Reshaping a minibinder against a Brevibacterium DUF559 protein

We start with a 93-residue minibinder that lays its first helix, a pair of strands and part of its second helix against the target, a DUF559 domain-containing protein from Brevibacterium. Every structure and outcome here is computed, so what we call binding is a model's prediction and has not been measured.

The target sequence: MRQVILHRHRQLKQIDFFDLQLVTVPHLLVELGSHLSLLELVQFGDAAVSKRFGGPKTTVESLQTELATRRQVRSRRRIEKAFSLVRLTVDSPRETWLRLWLIDNGFPEPVVHPQVLCRIKNVILQPDLGYPEFKLAIEYEGDHHRSSAGQFNTDIERQQLLEAEGWTVLRVTKKTDMATFGKLLNTHLNNPA

The starting binder: MKEKKATVEASNGDTITVEKIDKSELAEAFSDLPIFGKSDNNFIFGRINEKGDLIVHIISKKSKKAFFVKLKKRFLKNLSKDFKKILKAVEKI

Structure prediction before any mutation:
Amino acid sequence: MRQVILHRHRQLKQIDFFDLQLVTVPHLLVELGSHLSLLELVQFGDAAVSKRFGGPKTTVESLQTELATRRQVRSRRRIEKAFSLVRLTVDSPRETWLRLWLIDNGFPEPVVHPQVLCRIKNVILQPDLGYPEFKLAIEYEGDHHRSSAGQFNTDIERQQLLEAEGWTVLRVTKKTDMATFGKLLNTHLNNPA
Amino acid sequence: MKEKKATVEASNGDTITVEKIDKSELAEAFSDLPIFGKSDNNFIFGRINEKGDLIVHIISKKSKKAFFVKLKKRFLKNLSKDFKKILKAVEKI
């Protein structure tokens, strides 16, 4: 009934995409729901509402409205759960993965990009995830393809500044043994200072 | 990675490479992709980069796998013919 093209690139008007139906982002994500896992669908949702690259493509409300207005949706419960887990300030799919891993393993939902006032430099630090009540930050180390020396020095100073504000910083990489990380996290959440 | 690549001969005689990717890689790119479409068998994500190349990501509805294709500007004159070959290759990977 309504086939709204949300984003068009002028140069694509010169290209014949036979049999292609252009779709809105909410329509697309509901259709993708039966072809994606819960994690993947939340990753796409987080990217869709992200402020990166010129602002959000859609809103959580628009995603939920699209789902609610449809009568027959395969995997409806998973899609509804995924849309309820979409958060506005996520910067990468790895942050989504880590957030959902924490939830799935019985930890409280972390704050995405918690704000930490650094009094030494009078700036706001924003680790990837955190539990402000425990002054605990969690950083995912997967985004330093740039100059490793410059990135490494910035990471050291950032961690020292967080620690100066009383924060503990835990780091996760692609190679982290997540069972061991979970036990370590438990000790920090169950034995606060 | 465990991804495979396939090659397709374009109408102009050049080679097009179709690469299987993880869906998380597509999710990362998704925030920068402005064009979205579907067909009977595929979801298509697209952008044109600064050089005029068409960047295409594909999810096959049948296999549920994700793919990446970069089409240099010179391929765009015959895109309809060459895209059919790309979609056939997607189902073989």
């Amino acid at each position: 009934m309504r086939q709204v093209i949300l984003h068009r690139h002028r140069q694509l008007k010169q290209i014949d995409f036979f049999d292609l139906q252009l779709v809105t982002v909410p329509h697309l994500l509901v259709e993708l729901g039966s072809h994606l896992s819960l994690l993947e669908l939340v990753q796409f949702g987080d990217a869709a509402v992200s402020k990166r690259f010129g602002g959000p493509k859609t809103t959580v409300e628009s995603l939920q409205t699209e789902l609610a207005t449809r009568r027959q949706v395969r995997s409806r419960r998973r899609i509804e759960k995924a849309f309820s887990l979409v958060r506005l300030t996520v910067d990468s799919p790895r942050e989504t993965w880590l957030r959902l891993w924490l939830i799935d393993n019985g930890f409280p939902e972390p704050v995405v990009h918690p704000q930490v006032l650094c009094r030494i430099k009078n700036v706001i630090l924003q680790p990837d995830l955190g539990y402000p009540e425990f002054k605990l930050a969690i950083e995912y180390e997967g985004d330093h393809h740039r100059s490793s020396a410059g990135q490494f020095n910035t990471d050291i100073e950032r961690q020292q500044l967080l620690e100066a504000e009383g924060w503990t910083v835990l780091r996760v990489t692609k190679k982290t043994d997540m069972a061991t990380f979970g036990k370590l996290l438990n000790t920090h959440l169950n034995n606060p200072a | 990675m465990k991804e495979k690549k396939a090659t397709v001969e374009a109408s102009n005689g050049d080679t097009i490479t179709v690469e299987k990717i993880d869906k998380s890689e597509l999710a990362e790119a998704f925030s920068d992709l402005p064009i979205f479409g579907k067909s009977d068998n595929n979801f298509i994500f697209g952008r044109i980069n600064e050089k005029g190349d068409l960047i295409v990501h594909i999810i096959s509805k049948k296999s549920k796998k994700a793919f990446f294709v970069k089409l240099k500007k010179r391929f765009l004159k015959n895109l309809s013919k060459d895209f059919k070959k790309i979609l056939k290759a997607v189902e073989k990977i």

The binder's F30, F36, F43 and F45 gather around the target's L28, on a hydrophobic surface that includes its V25, L32 and F44. The binder's F36 and K38 make backbone hydrogen bonds with the target's V23 and Q21. Elsewhere, the binder's K23 pairs with the target's E40, and its second helix reaches the target's I15, F17 and F18. Each mutant is built on the best design so far, which we call the baseline, and compared with it. Swaps always name binder residues.

1. We begin with K23R, in the first helix. The lysine hydrogen-bonds to the backbone of the target's H35, rests against its L36 and E40, and forms a salt bridge with that glutamate. Relative to the baseline, K23R lowers predicted affinity. Arginine keeps both polar links but loses the close packing, and the binder's F30 slips off the target's L28. Charge alone is apparently not enough, and the slimmer lysine may fit better. We keep it.

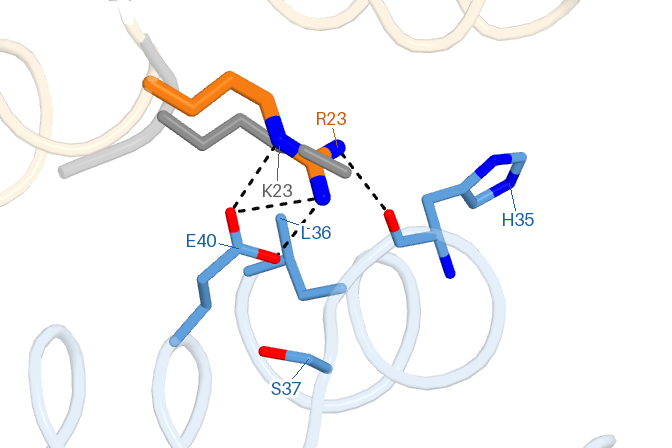
The K23R swap beside the target's H35, L36 and E40, with the old side chain gray, the new one orange and target residues blue. Dashes in these pictures mark polar contacts in a single prediction; the text counts only contacts that most of the models share.

2. S31D sits in the loop after that helix, where serine touches the target's F53 and makes a backbone hydrogen bond to its K57. With S31D, the binder is expected to bind less avidly. Aspartate keeps those contacts and adds a salt bridge to the target's R52, but the binder's D32 loses the target's F53, and its L33 loses a backbone bond to the target's K57. Disturbing the loop may cost more than the charge pair earns. Serine stays.

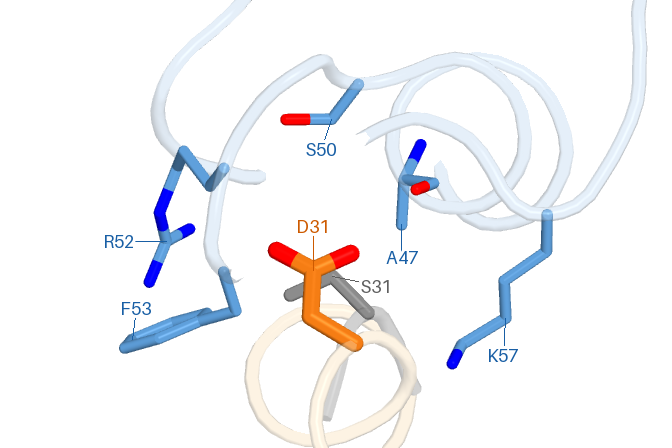
S31D with the target's R52, F53 and K57.

3. In the same loop we try L33W. This leucine meets the target only through that backbone bond to K57. Edited this way, the binder is predicted to bind less strongly. Tryptophan holds the bond without finding a contact for its ring, while the binder's P34 now touches the target's H9 and L12. These contacts do not explain the decline, and we leave the swap behind.

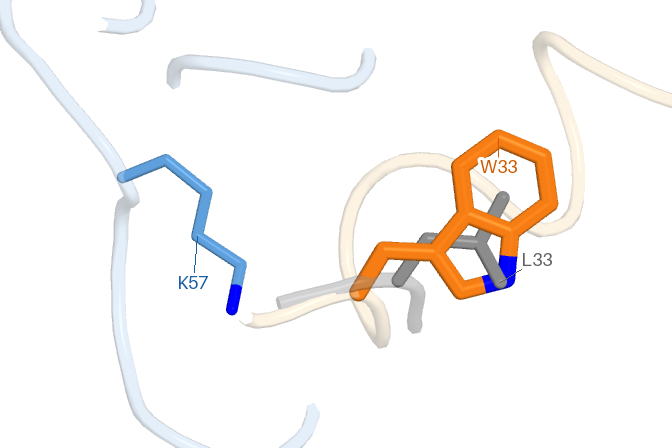
L33W next to the target's K57.

4. Now F30Y, in the first helix. The phenylalanine nestles among the target's L28, L29, F44, A47 and A48. Against the baseline, F30Y sharply lowers predicted affinity. Of those partners, tyrosine retains only F44 and A48. The likely trouble is its hydroxyl, which needs both room and a hydrogen-bonding partner in a nonpolar pocket. The baseline stands.

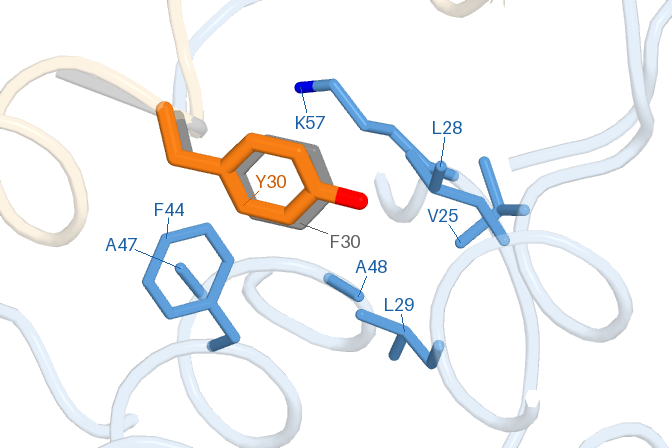
F30Y among the target's L28, L29, F44, A47 and A48.

5. S39T changes a loop serine that only grazes the target's D19 and L20. With S39T, the model expects the binder to bind more avidly. Threonine settles against the target's L20, the binder's K38 draws closer to the target's E31, and its K61 gains a backbone hydrogen bond with the target's H35. The extra methyl group plausibly gives the leucine a nonpolar surface to meet. This mutant becomes the baseline.

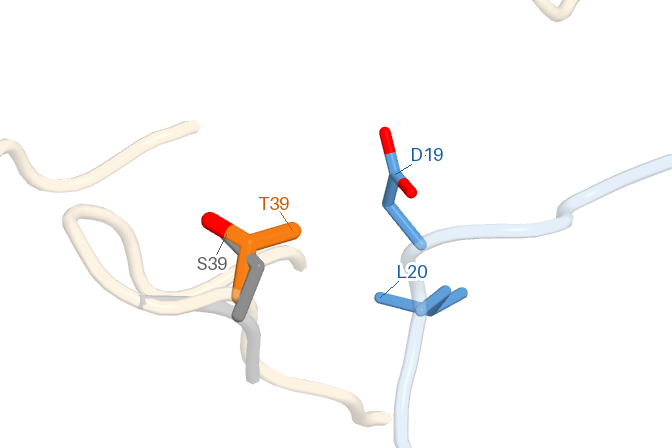
S39T beside the target's D19 and L20.

6. L26V+E28V alters the first helix twice. The leucine leans on the target's F44, while the glutamate touches its P93 and, in this baseline, forms a salt bridge with its R52. With both swaps, the binder should bind less strongly, according to the model. The valines still reach the target's F44 and P93, but the salt bridge is gone, as is the contact between the binder's F30 and the target's L28. Valine is also a poor helix former. Either swap could be responsible, and we take neither.

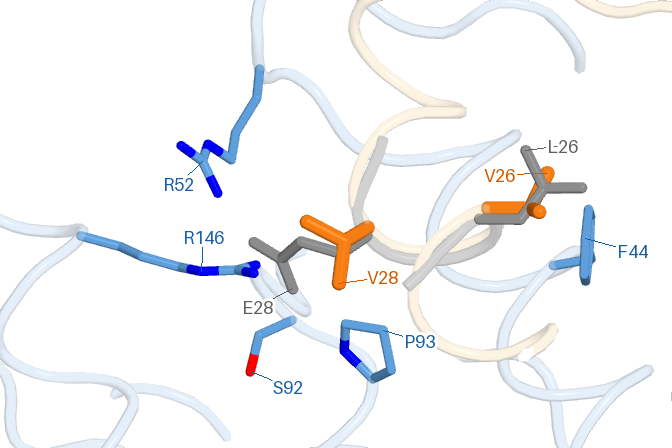
L26V+E28V with the target's F44, R52 and P93.

7. K38M+F45L takes us to the strands. The lysine bonds backbone to backbone with the target's Q21, lies along its V23, hydrogen-bonds to its H27 and pairs with its E31. The phenylalanine touches the target's L28, L32 and F44. Together, the swaps keep predicted affinity about at baseline. Methionine retains the backbone bond and contact with the target's E31, leucine reaches only its L28, and the binder's F30 picks up the target's V25. The lysine's charge may be dispensable, though one swap could be masking the other. The baseline is unchanged.

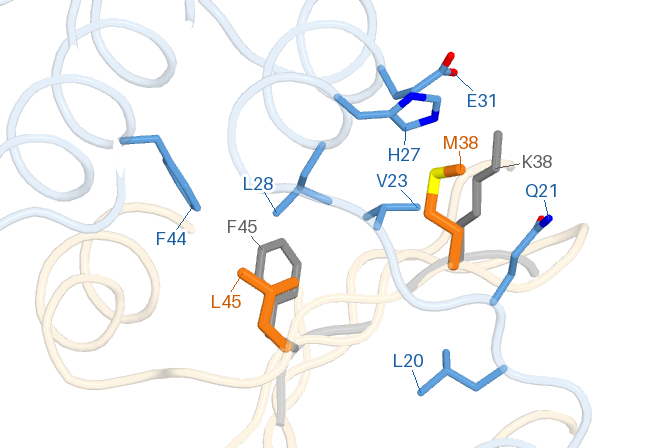
K38M+F45L with the target's Q21, V23, H27, L28, E31 and F44.

8. S31E returns to the serine that meets the target's F53 and K57. With S31E, the binder is predicted to bind much as before. Glutamate keeps both contacts, reaches the target's A47, hydrogen-bonds to its S50 and forms a salt bridge with its R52. Meanwhile, the binder's E28 loses its own bridge to that arginine, so we may simply be trading partners. Neither acid at this position brings a predicted gain, and serine remains.

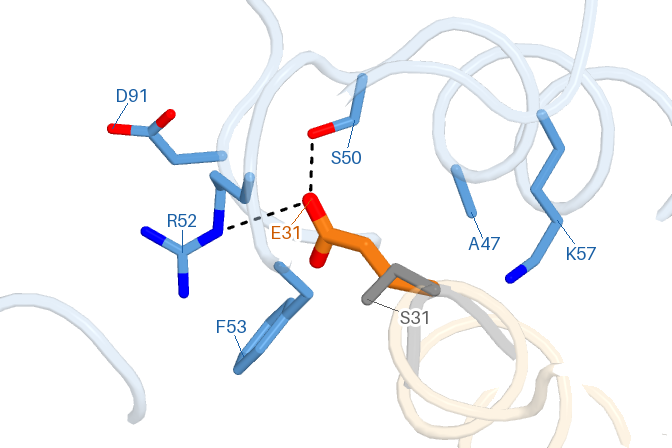
S31E near the target's A47, S50, R52, F53 and K57.

9. L79F lies in the second helix, where leucine touches the target's I15 and F17. So edited, the binder is expected to bind about as strongly. The phenylalanine finds no lasting contact with the target, which suggests that this position contributes little. We do not carry it forward.

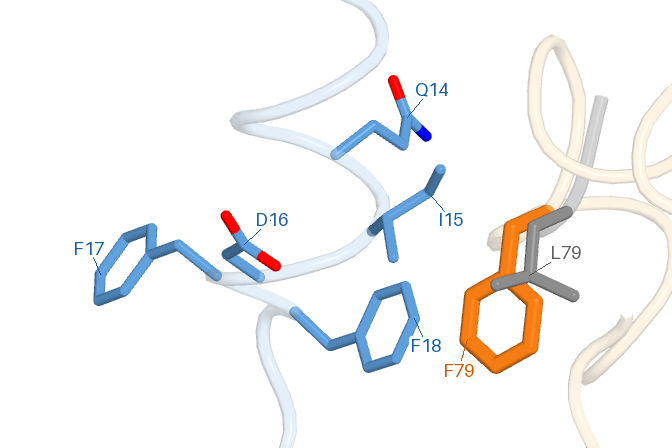
L79F near the target's I15 and F17.

10. We try F30Y again, now with T39 in place, replacing the same ring among the target's L28, L29, F44, A47 and A48. Compared with the baseline, the swap greatly lowers predicted affinity. Tyrosine holds the target's F44, A47 and A48 this time, but again loses both leucines. Seeing this in two backgrounds strengthens the inference that the pocket rejects the hydroxyl. Phenylalanine stays.

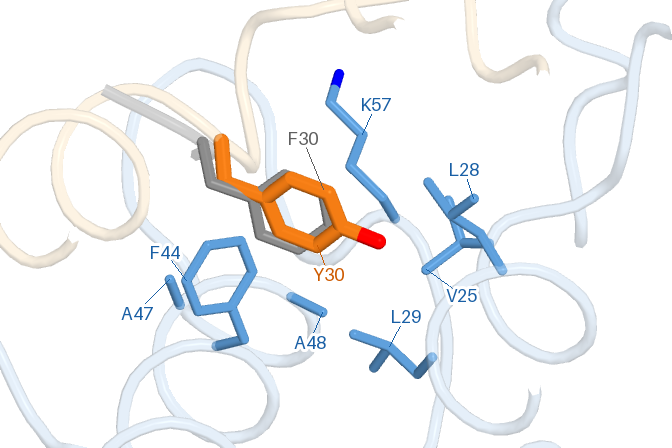
F30Y in the T39 background, with the target's L28, L29, F44, A47 and A48.

11. L79F+S80D changes neighbors in the second helix, the leucine against the target's I15 and F17 and the serine against its F18. With this pair, modelled binding is about as avid as before. Phenylalanine touches the target's I15, while aspartate only skims the surface. The binder's F45 loses the target's L32, and its D40 comes near the like-charged D19 of the target. This edge of the interface again looks tolerant, and we keep the baseline.

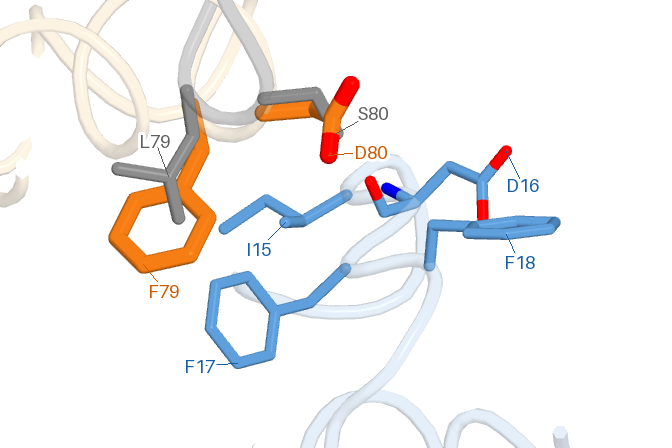
L79F+S80D beside the target's I15, F17 and F18.

12. S31P+K38I replaces the serine at the target's F53 and K57, along with the lysine that meets its Q21, V23, H27 and E31. Carrying both swaps, the binder is predicted to bind more strongly. Proline gives up the serine's contacts and rests against the target's A47 and R52. Isoleucine keeps the backbone bond to the target's Q21 and fits against its V23, L28 and E31, while the binder's F83 gains the target's F17. Proline may stiffen the loop, and isoleucine suits a strand beside a hydrophobic patch, but we cannot divide the credit. Both swaps enter the baseline.

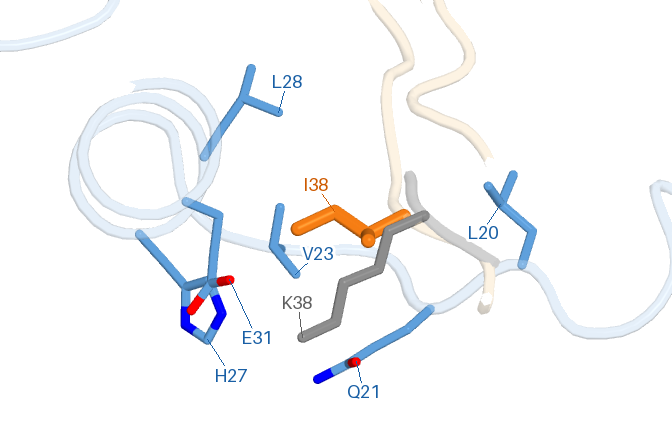
The K38I swap with the target's Q21, V23, H27, L28 and E31.

13. S24E+F83M makes a swap in each helix. The serine just brushes the target's Q43 and P93, and the phenylalanine touches its F17. The pair leaves predicted affinity near baseline. Glutamate meets the target's P93 and forms a salt bridge with its R94, whereas methionine has no consistent partner. A gain and a loss may cancel, or both may be minor. Neither swap is kept.

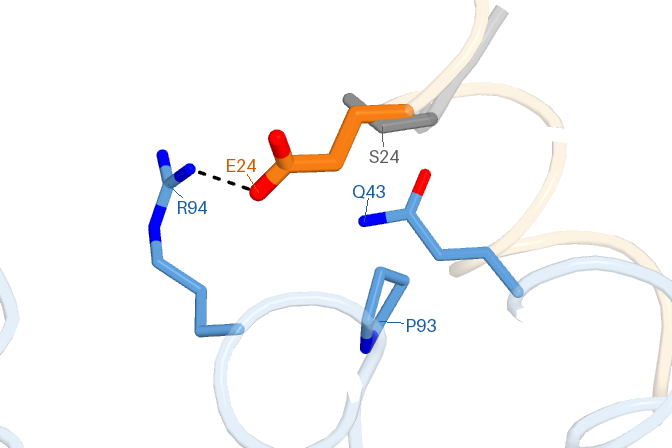
The S24E swap near the target's Q43, P93 and R94.

14. In F30N+L54E, the phenylalanine being replaced now contacts the target's V25, L28, F44, A47, A48 and K57, and the strand leucine touches its L12. With these swaps, the binder is expected to bind far less avidly. The model cannot place it with confidence, so we have no new contacts to read. Losing the pocket ring is a plausible cause, but a charge replacing the leucine could also harm the interface or the fold. We discard both.

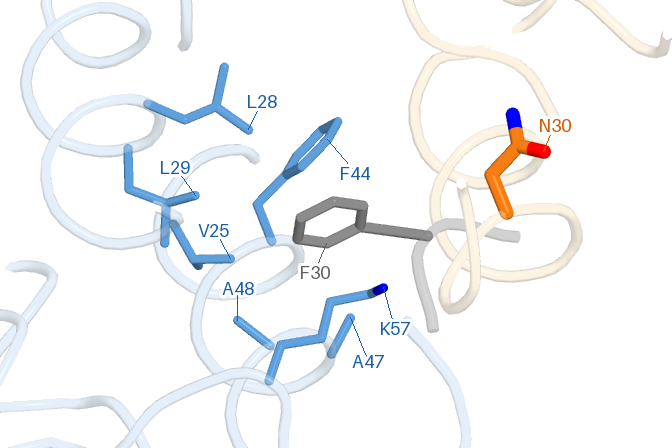
The F30N swap laid onto the baseline's pose, among the target's V25, L28, F44, A47, A48 and K57.

15. A27E changes a first-helix alanine that sits against the target's Q43 and F44. Edited by A27E, the binder is predicted to bind much less strongly. Glutamate still touches both and reaches the target's P93, but it brings a negative charge close to the target's E40. Repulsion, perhaps with crowding, is the likely reason. Alanine stays.

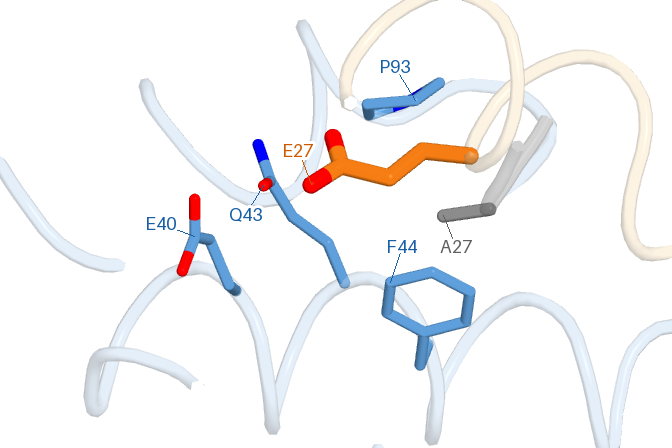
A27E with the target's E40, Q43, F44 and P93.

Our best design is therefore mutant 12, carrying S31P+K38I+S39T. It has a confidently modelled interface and is predicted to bind better than the starting design.

Its sequence: MKEKKATVEASNGDTITVEKIDKSELAEAFPDLPIFGITDNNFIFGRINEKGDLIVHIISKKSKKAFFVKLKKRFLKNLSKDFKKILKAVEKI

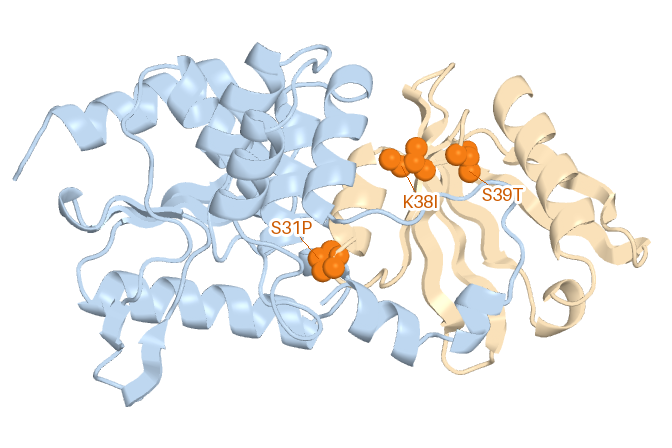
The final complex, with the target pale blue, the binder pale orange and the side chains that differ from the start as orange spheres.

So what does this target want? The predictions favor a nonpolar center, with phenylalanine at binder position 30 in the pocket lined by the target's L28, F44, A47 and A48. The binder's F36, F43 and F45 complete that cluster, although F36 and F43 go untested here. Near the target's E40, the predictions favor lysine at binder position 23 and a small, uncharged alanine at 27. They also favor threonine at 39 against the target's L20, and proline at 31 together with isoleucine at 38, with the backbone bond to the target's Q21 preserved.

The changes they most disfavor are a polar group at binder position 30 and an acid at 27. Aspartate at 31, tryptophan at 33 and paired valines at 26 and 28 also fare worse. The second helix appears forgiving, and none of the mutants that add a salt bridge improves predicted binding. Both predicted gains come with added nonpolar contact around the existing hydrophobic center.